A nanobody against the regulatory protein ArsR

The binder covered a patch of helices and adjoining loops on ArsR, a regulatory protein from Alphaproteobacteria. This surface mixed nonpolar side chains with charged ones.

Target sequence: MQSALTLLSALAEPTRLAAVRLLWDGHEHCVCELVRVLGVTQSRMSRHMAVLKQAGVVVDRRDAQWVRYRRNPELPAEQATIINAVLTTLDASSNRRAA

Starting nanobody sequence: QVQLVESGGGVVQPGRSLRLSCAASGSTSNILAMGWYRQAPGKQRELVASIVRVGGLTNYADSVKGRFTISRDNSKNTMYLQMNSLKPEDTAVYYCYAIKRDSSSGIYAKVYDYWGQGTQVTVSS

Computed backbone of the complex, before any changes:
């Protein structure tokens, strides 16, 4: 119960969803890169990433004075399935073009 | 190497619309996001709108939200900014930008910024 609601709540925000989409490319991204790509302040980005980390969606590591994020490689299969379905829906929406 | 070419700028009356285009050419694979910045005289360059390549999620400056719409046509490698209900405060040089990831296979990959030359938008009565 708690893990499902926590996951869905973490994904139900445009900036966090975009960050998850980026992190699912299999690479690490520093917070500076996420700020630039998503066009938000560094403080807002850091708060968003904390929500994702607390939900178990991403993991971080420190690299001197920088924090780098990547998808959580230890995601339970059920949660990975939910995230992948959400990202598939997101990808389908972006592929819908004006006829 | 990515080249960005803007078009669609001009002079318009308040309340009118313009549509900016940005065509990307060259090595356009691994572009993560594209968008628009603008710079008015005497002001710092500011983000107007951005669109993430995968998923198509958008972000807008508060000053343009509800009036401007960013979109992308993947088949033409072209990004658009539809600017409705233009105000004199929107007068600026508008720059297309793109953020591209180095195609490194490592855990850490570099990100590069590319900019167009800019197109003038003037909103005056």
């Amino acid at each position: 119960m708690q893990s499902a609601l926590t996951l869905l709540s973490a994904l139900a925000e445009p900036t966090r969803l975009a960050a998850v989409r980026l992190l699912w490319d299999g690479h690490e991204h520093c917070v500076c890169e996420l700020v630039r790509v998503l066009g938000v302040t560094q403080s807002r980005m850091s708060r968003h990433m904390a929500v994702l980390k607390q939900a178990g969606v991403v993991v971080d590591r420190r690299d001197a004075q920088w924090v780098r994020y990547r998808r959580n490689p230890e995601l339970p299969a059920e949660q990975a399935t939910i995230i992948n379905a959400v990202l598939t829906t997101l990808d389908a929406s972006s592929n819908r073009r004006a006829a | 190497q990515v080249q960005l070419v803007e078009s669609g700028g001009g002079v318009v009356q308040p309340g009118r619309s313009l549509r900016l285009s940005c065509a990307a050419s060259g090595s356009t694979s691994n572009i993560l996001a594209m968008g628009w910045y603008r710079q008015a005289p005497g002001k710092q360059r500011e983000l107007v709108a951005s669109i993430v390549r995968v998923g198509g999620l958008t972000n807008y400056a508060d000053s343009v939200k509800g009036r401007f719409t960013i979109s992308r046509d993947n088949s033409k490698n072209t990004m658009y900014l539809q600017m409705n209900s233009l105000k004199p405060e929107d007068t600026a040089v508008y720059y297309c930008y793109a953020i591209k990831r180095d195609s490194s296979s490592g855990i850490y990959a570099k990100v590069y910024d590319y900019w167009g030359q800019g197109t003038q938008v003037t909103v005056s009565s």

Residues are numbered sequentially along each chain, not by an antibody scheme. All structures and outcomes here were computed, so they are plausible predictions that no measurement has verified. Each design was made from the best one so far, the incumbent, and compared with it.

1. The first design combined G55L in CDR2 with Y108E and V111L in CDR3. G55 had grazed target L90 and S94, while Y108 lay against target R68 and V111 against target E33. The prediction was a large improvement on the starting design, and all three were kept. L55 packed against target P14, L17 and L90, and L111 stayed on target E33. E108 formed a salt bridge with target R68 but sat near the like charge of target E33. Covering nonpolar surface with leucine plausibly helped, though its share was not isolated.

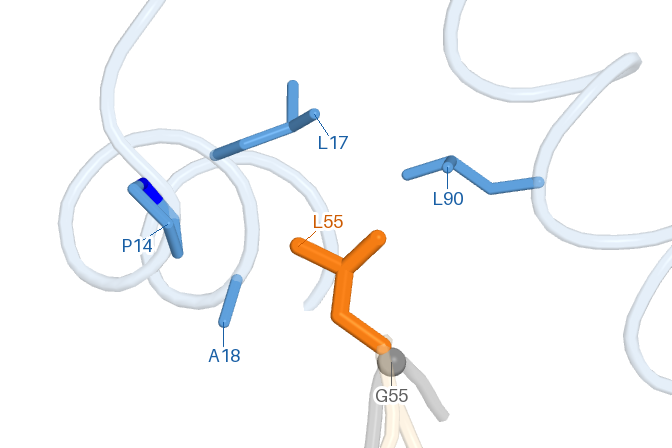
G55L near target P14, L17, A18 and L90, with the old binder laid onto the new pose, the old residue gray, the new one orange and the target's residues blue. The close-ups each come from a single predicted structure, whose polar contacts are dashed; the discussion ignores those that don't recur across predictions.

2. Next came A33T in CDR1 and E108Q. A33 had touched target V37, and E108 had paired with target R68. This variant was predicted to bind more strongly and became the incumbent. T33 hydrogen-bonded to the backbone of target V37, and Q108 rested against target R68. The new bond, relief of charge repulsion, or both could explain the gain.

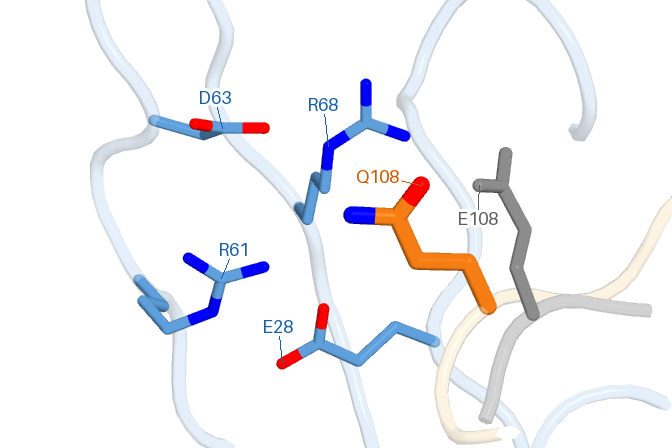
E108Q beside target E28, R61, D63 and R68.

3. T33A, V52A and Q108Y changed residues that had contacted target V37, L38 and R68, respectively. The computed verdict was unfavorable, and the incumbent stayed. A33 touched target V37 without a hydrogen bond, A52 and Y108 made only glancing contact, and binder I107 lost its hold on target E28. Any of these losses could have mattered.

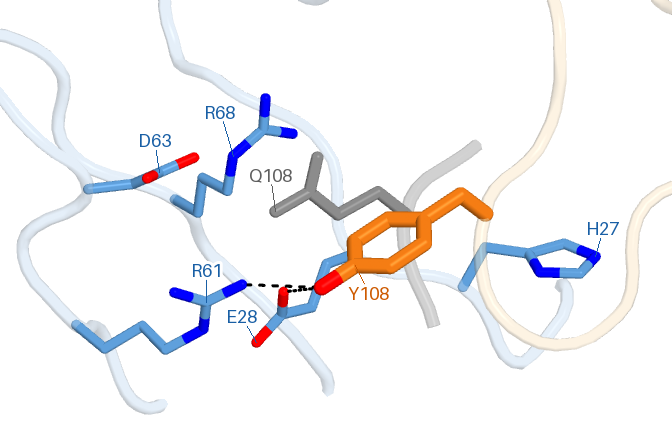
Q108Y among target H27, E28, R61, D63 and R68.

4. This design carried V54H, R101Y and L111K. V54 had packed against target A18 and R21, R101 had formed a salt bridge with target D25, and L111 had lain on target E33. The model showed a large regression from the incumbent. The binder could not be placed reliably, so there were no new contacts to explain the result.

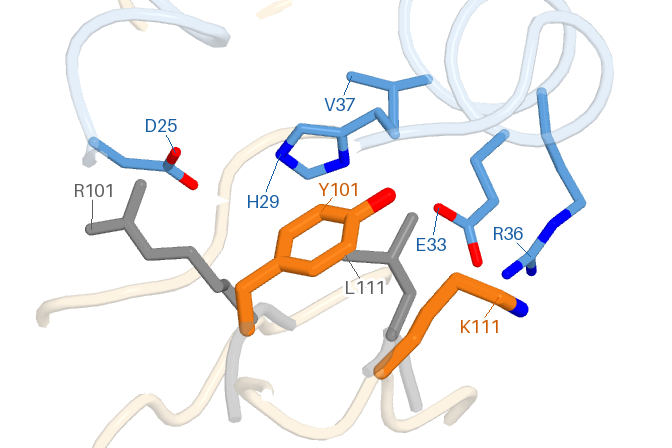
R101Y and L111K laid onto the earlier design's pose, near target D25, E33 and R36.

5. R53I, L57Y and R101V were made together. R53 had no consistent partner, L57 had touched target P14, and R101 had paired with target D25. The variant was predicted to be a far weaker binder and was dropped. Its position on the target was uncertain. Like the previous design, it removed R101, but the accompanying substitutions left the cause open.

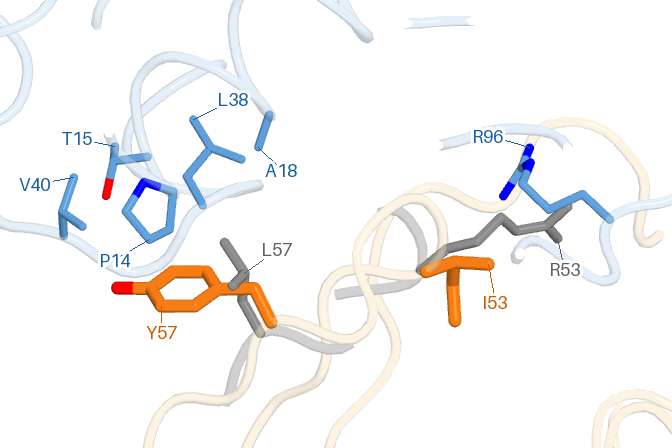
L57Y and R53I with target P14, T15, A18 and L38.

6. V52A and L111G shortened side chains that had rested on target L38 and E33, respectively. The modelled verdict went against the pair, and the incumbent stood. Both new residues only brushed the target, and binder Q108 left target R68, although binder L55 and L57 gained contacts. Glycine may have cost packing and loosened CDR3.

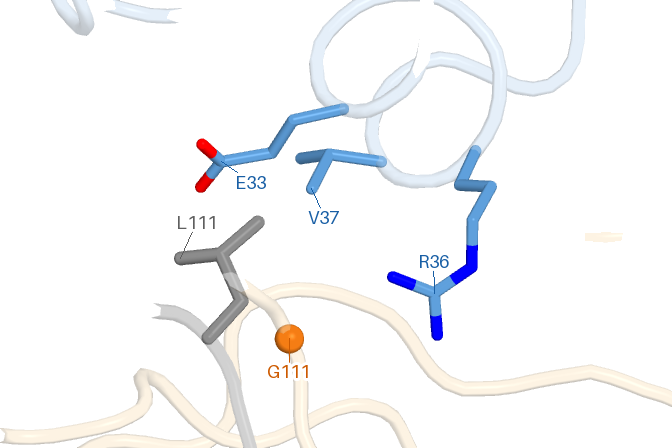
L111G beside target E33, R36 and V37.

7. The next substitutions were L55W, I99F and S103R. L55 had covered target P14, L17 and L90, I99 had touched target R36 and V37, and S103 had no steady partner. The prediction was essentially no change from the incumbent, which was retained. In a shifted pose, W55 spread over more surface and hydrogen-bonded to target D91, while F99 also reached target E33. R103 formed a salt bridge with target D25 as binder R101 lost its own, so gains and losses may have cancelled.

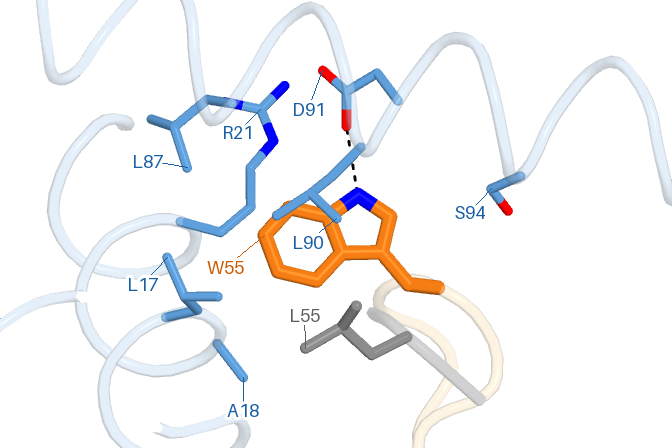
L55W among target L17, R21, L87, L90 and D91.

8. T33N, L55E and L57P altered the residue bonded to target V37 and both leucines touching target P14. This variant was expected to bind far more weakly and was discarded. No dependable pose emerged. A charge facing nonpolar surface or a proline constraining CDR2 could have been costly, but neither was tested alone.

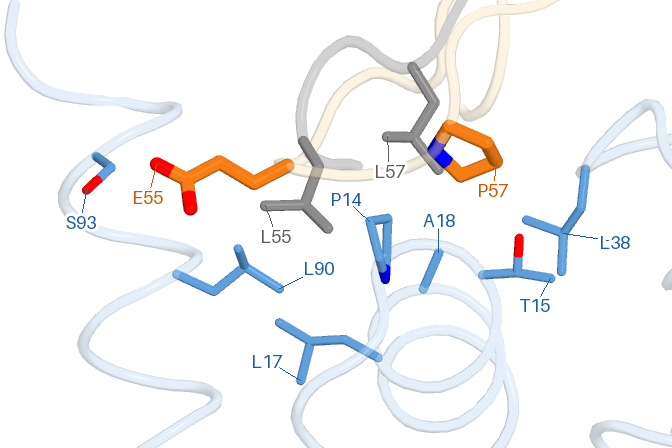
L55E and L57P with target P14, L17, L38 and L90.

9. S50K, L55I and N59S all lay in CDR2. S50 had grazed target G39, L55 had covered target P14, L17 and L90, and N59 had bonded to the backbone of target L38. The predicted effect on binding was unfavorable, and none was kept. K50 and S59 hydrogen-bonded to the target backbone at R36 and G39, respectively. I55 traded target L17 for A18, and binder L57 lost target P14. The new bonds apparently did not make up for the disturbed packing.

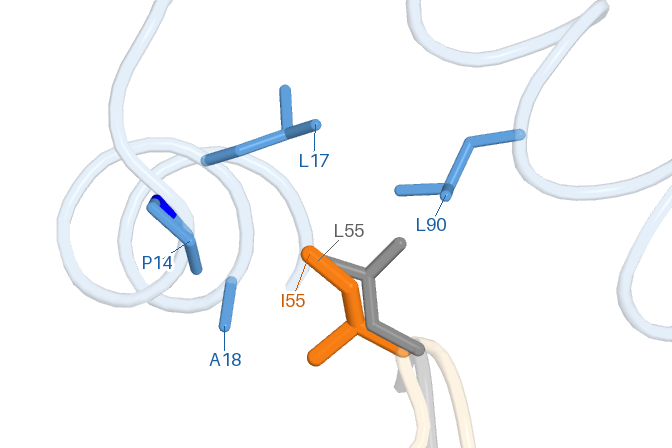
L55I beside target P14, L17, A18 and L90.

10. A109P changed a CDR3 alanine that had touched target H27 and shared a backbone hydrogen bond with target E28. The model indicated no real change, so the incumbent remained. Proline kept the packing but, lacking an amide hydrogen, lost the bond. Binder G106 and I107 also lost hydrogen bonds, while binder Q108 gained one to target E28, perhaps in partial compensation.

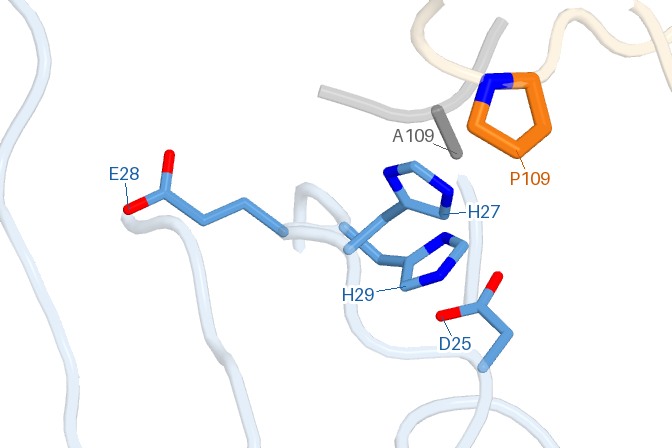
A109P near target D25, H27, E28 and H29.

11. This design joined L32A, V52A and S103R. L32 had packed against target L22 and V37, V52 had met target L38, and S103 had no lasting contact. It was predicted to be a stronger binder, and all three were carried forward. The pose shifted, and both alanines touched less than their predecessors. R103 lay against target H27, bonded to the backbone of target E28 and formed a salt bridge with target E33. Arginine's reach and charge seemed to suit this acidic region.

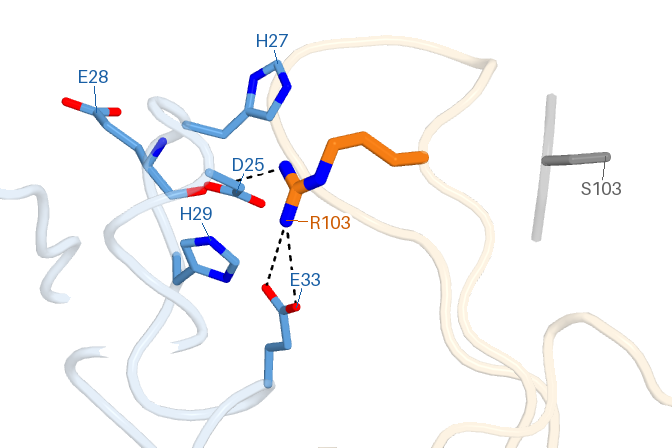
S103R near target H27, E28 and E33, with the old binder laid onto the new pose.

12. R103S alone reverted the arginine that had engaged target H27, E28 and E33. The computed verdict was unfavorable, so R103 stayed. Serine found no steady partner, and binder A32 and V54 each lost some packing. This isolated a benefit of arginine, at least alongside the two alanines.

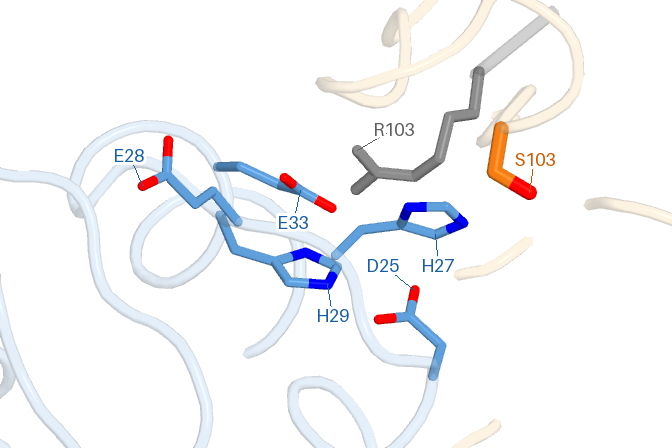
R103S beside target D25, H27, E28 and E33.

13. R101N replaced an arginine that by then formed a salt bridge with target E33. Predicted binding was about level with the incumbent, which was kept. N101 hydrogen-bonded to the same glutamate, suggesting that a neutral polar contact sufficed with binder R103 present.

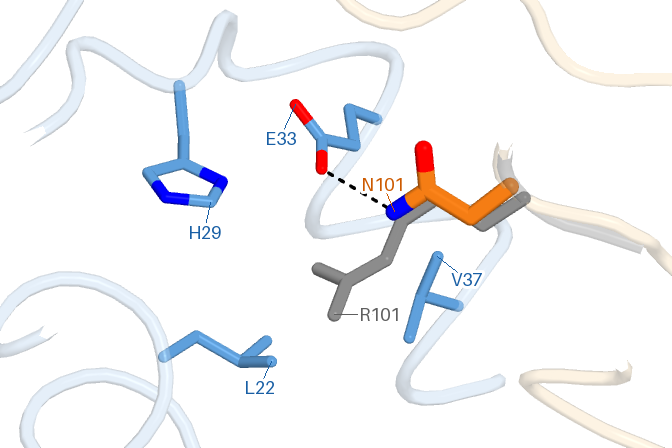
R101N near target L22, H29, E33 and V37.

14. L57F enlarged a CDR2 residue that had touched target P14, T15 and L38. The variant was modelled as a stronger binder and became the incumbent. F57 kept those partners and added target A18, probably because its ring covered the largely nonpolar patch more fully. Elsewhere, binder R103 gained a salt bridge with target D25, and binder L47 and N59 engaged target G39, while binder V54 and L55 gave up target A18.

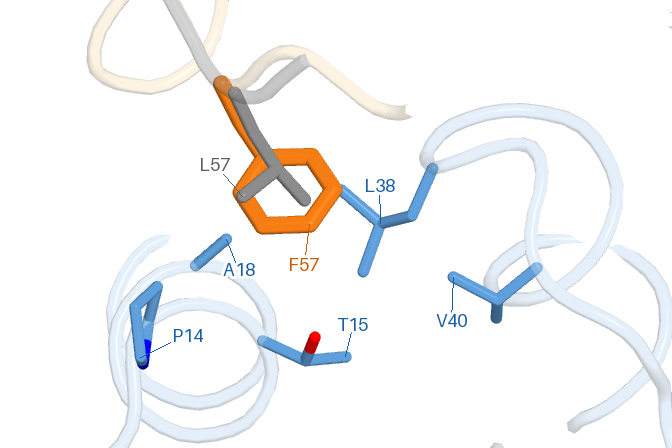
L57F among target P14, T15, A18, L38 and V40.

15. F57A and R103H replaced that ring and the arginine paired with target D25 and E33. The predicted verdict was strongly unfavorable, and both were rejected. Neither new residue held a steady contact. Alanine was probably too small, and histidine is shorter than arginine and mostly uncharged, though their costs could not be separated.

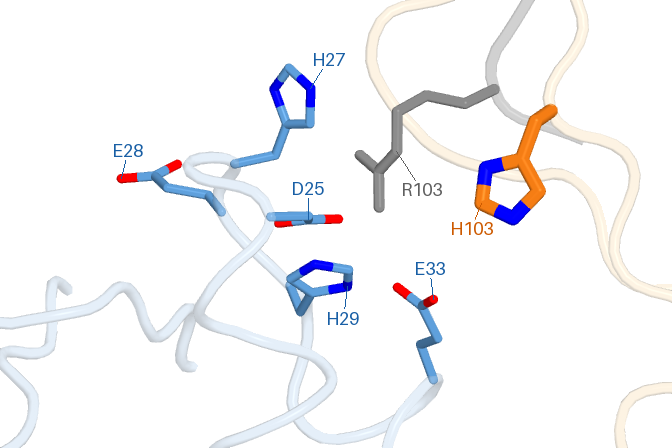
R103H beside target D25, H27 and E33.

16. A52F, L55S and L111I came together. A52 had skimmed target V37 and L38, L55 had touched target R21 and L90, and L111 had lain on target E33 and R36. The computed result was a large regression from the incumbent. F52 packed against target R21, L22 and V37 in a shifted pose, while binder T33 lost its hydrogen bond and binder V54 its packing. S55 kept only target R21, and I111 only target E33. The ring may have displaced its neighbors as serine surrendered nonpolar contact.

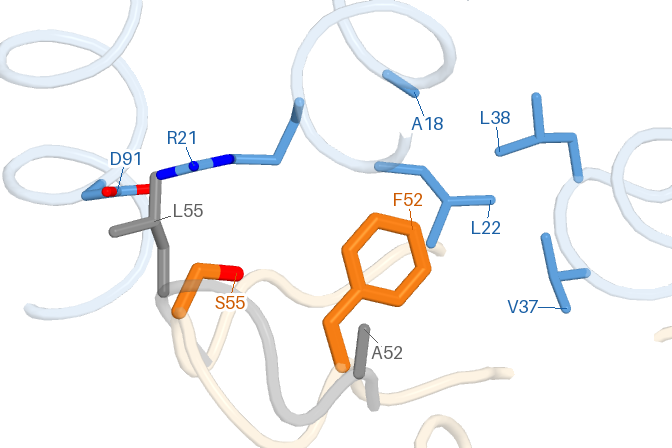
L55S and A52F near target R21, L22 and V37, with the old binder laid onto the new pose.

17. L111Y replaced the leucine lying across target E33 and R36. This variant was predicted to bind more weakly and was not kept. Tyrosine retained both partners, hydrogen-bonded to target E33 and reached target V37, but binder R103 lost its salt bridge with target D25. The local gain may have come at the expense of a more valuable interaction.

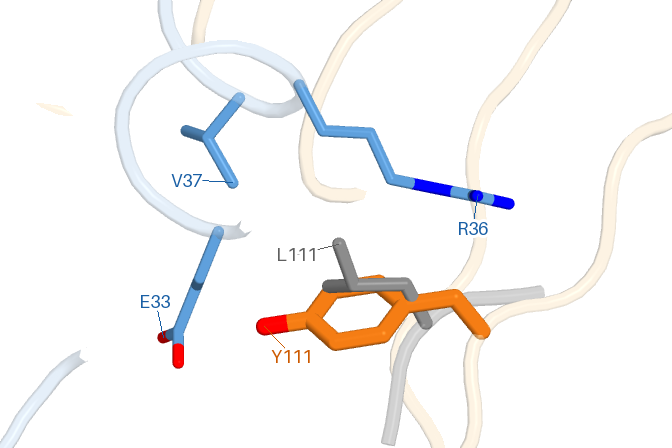
L111Y beside target E33, R36 and V37.

Design 14 was the best overall, with a confidently modelled interface and far better predicted binding than the start. It carried L32A, A33T, V52A, G55L, L57F, S103R, Y108Q and V111L.

Final sequence: QVQLVESGGGVVQPGRSLRLSCAASGSTSNIATMGWYRQAPGKQRELVASIARVLGFTNYADSVKGRFTISRDNSKNTMYLQMNSLKPEDTAVYYCYAIKRDRSSGIQAKLYDYWGQGTQVTVSS

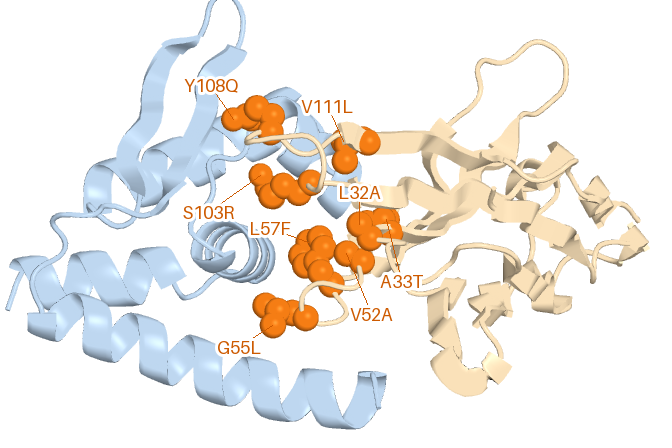
The whole final complex, with the target pale blue, the binder pale orange and side chains that differ from the start as orange spheres.

The predictions favored a nonpolar CDR2 against the target's helices: V54 on target R21 and L22, L55 on target R21 and L90, and F57 across target P14, T15, A18 and L38. In CDR3 they favored arginine at 103, reaching target D25 and E33, and leucine at 111, while 101 accepted arginine or asparagine. Single substitutions supported F57, R103 and L111 most directly. Around these, binder T33 and N59 hydrogen-bonded to the target backbone, binder Q108 met target R68, and binder D62 and D113 paired with target R44 and R36, respectively.

The predictions disfavored serine at binder position 103 and tyrosine at 111. Less certainly, because they came with other substitutions, they disfavored serine or glutamate at 55, alanine, proline or tyrosine at 57, a bulky ring at 52, histidine at 103 and glycine at 111.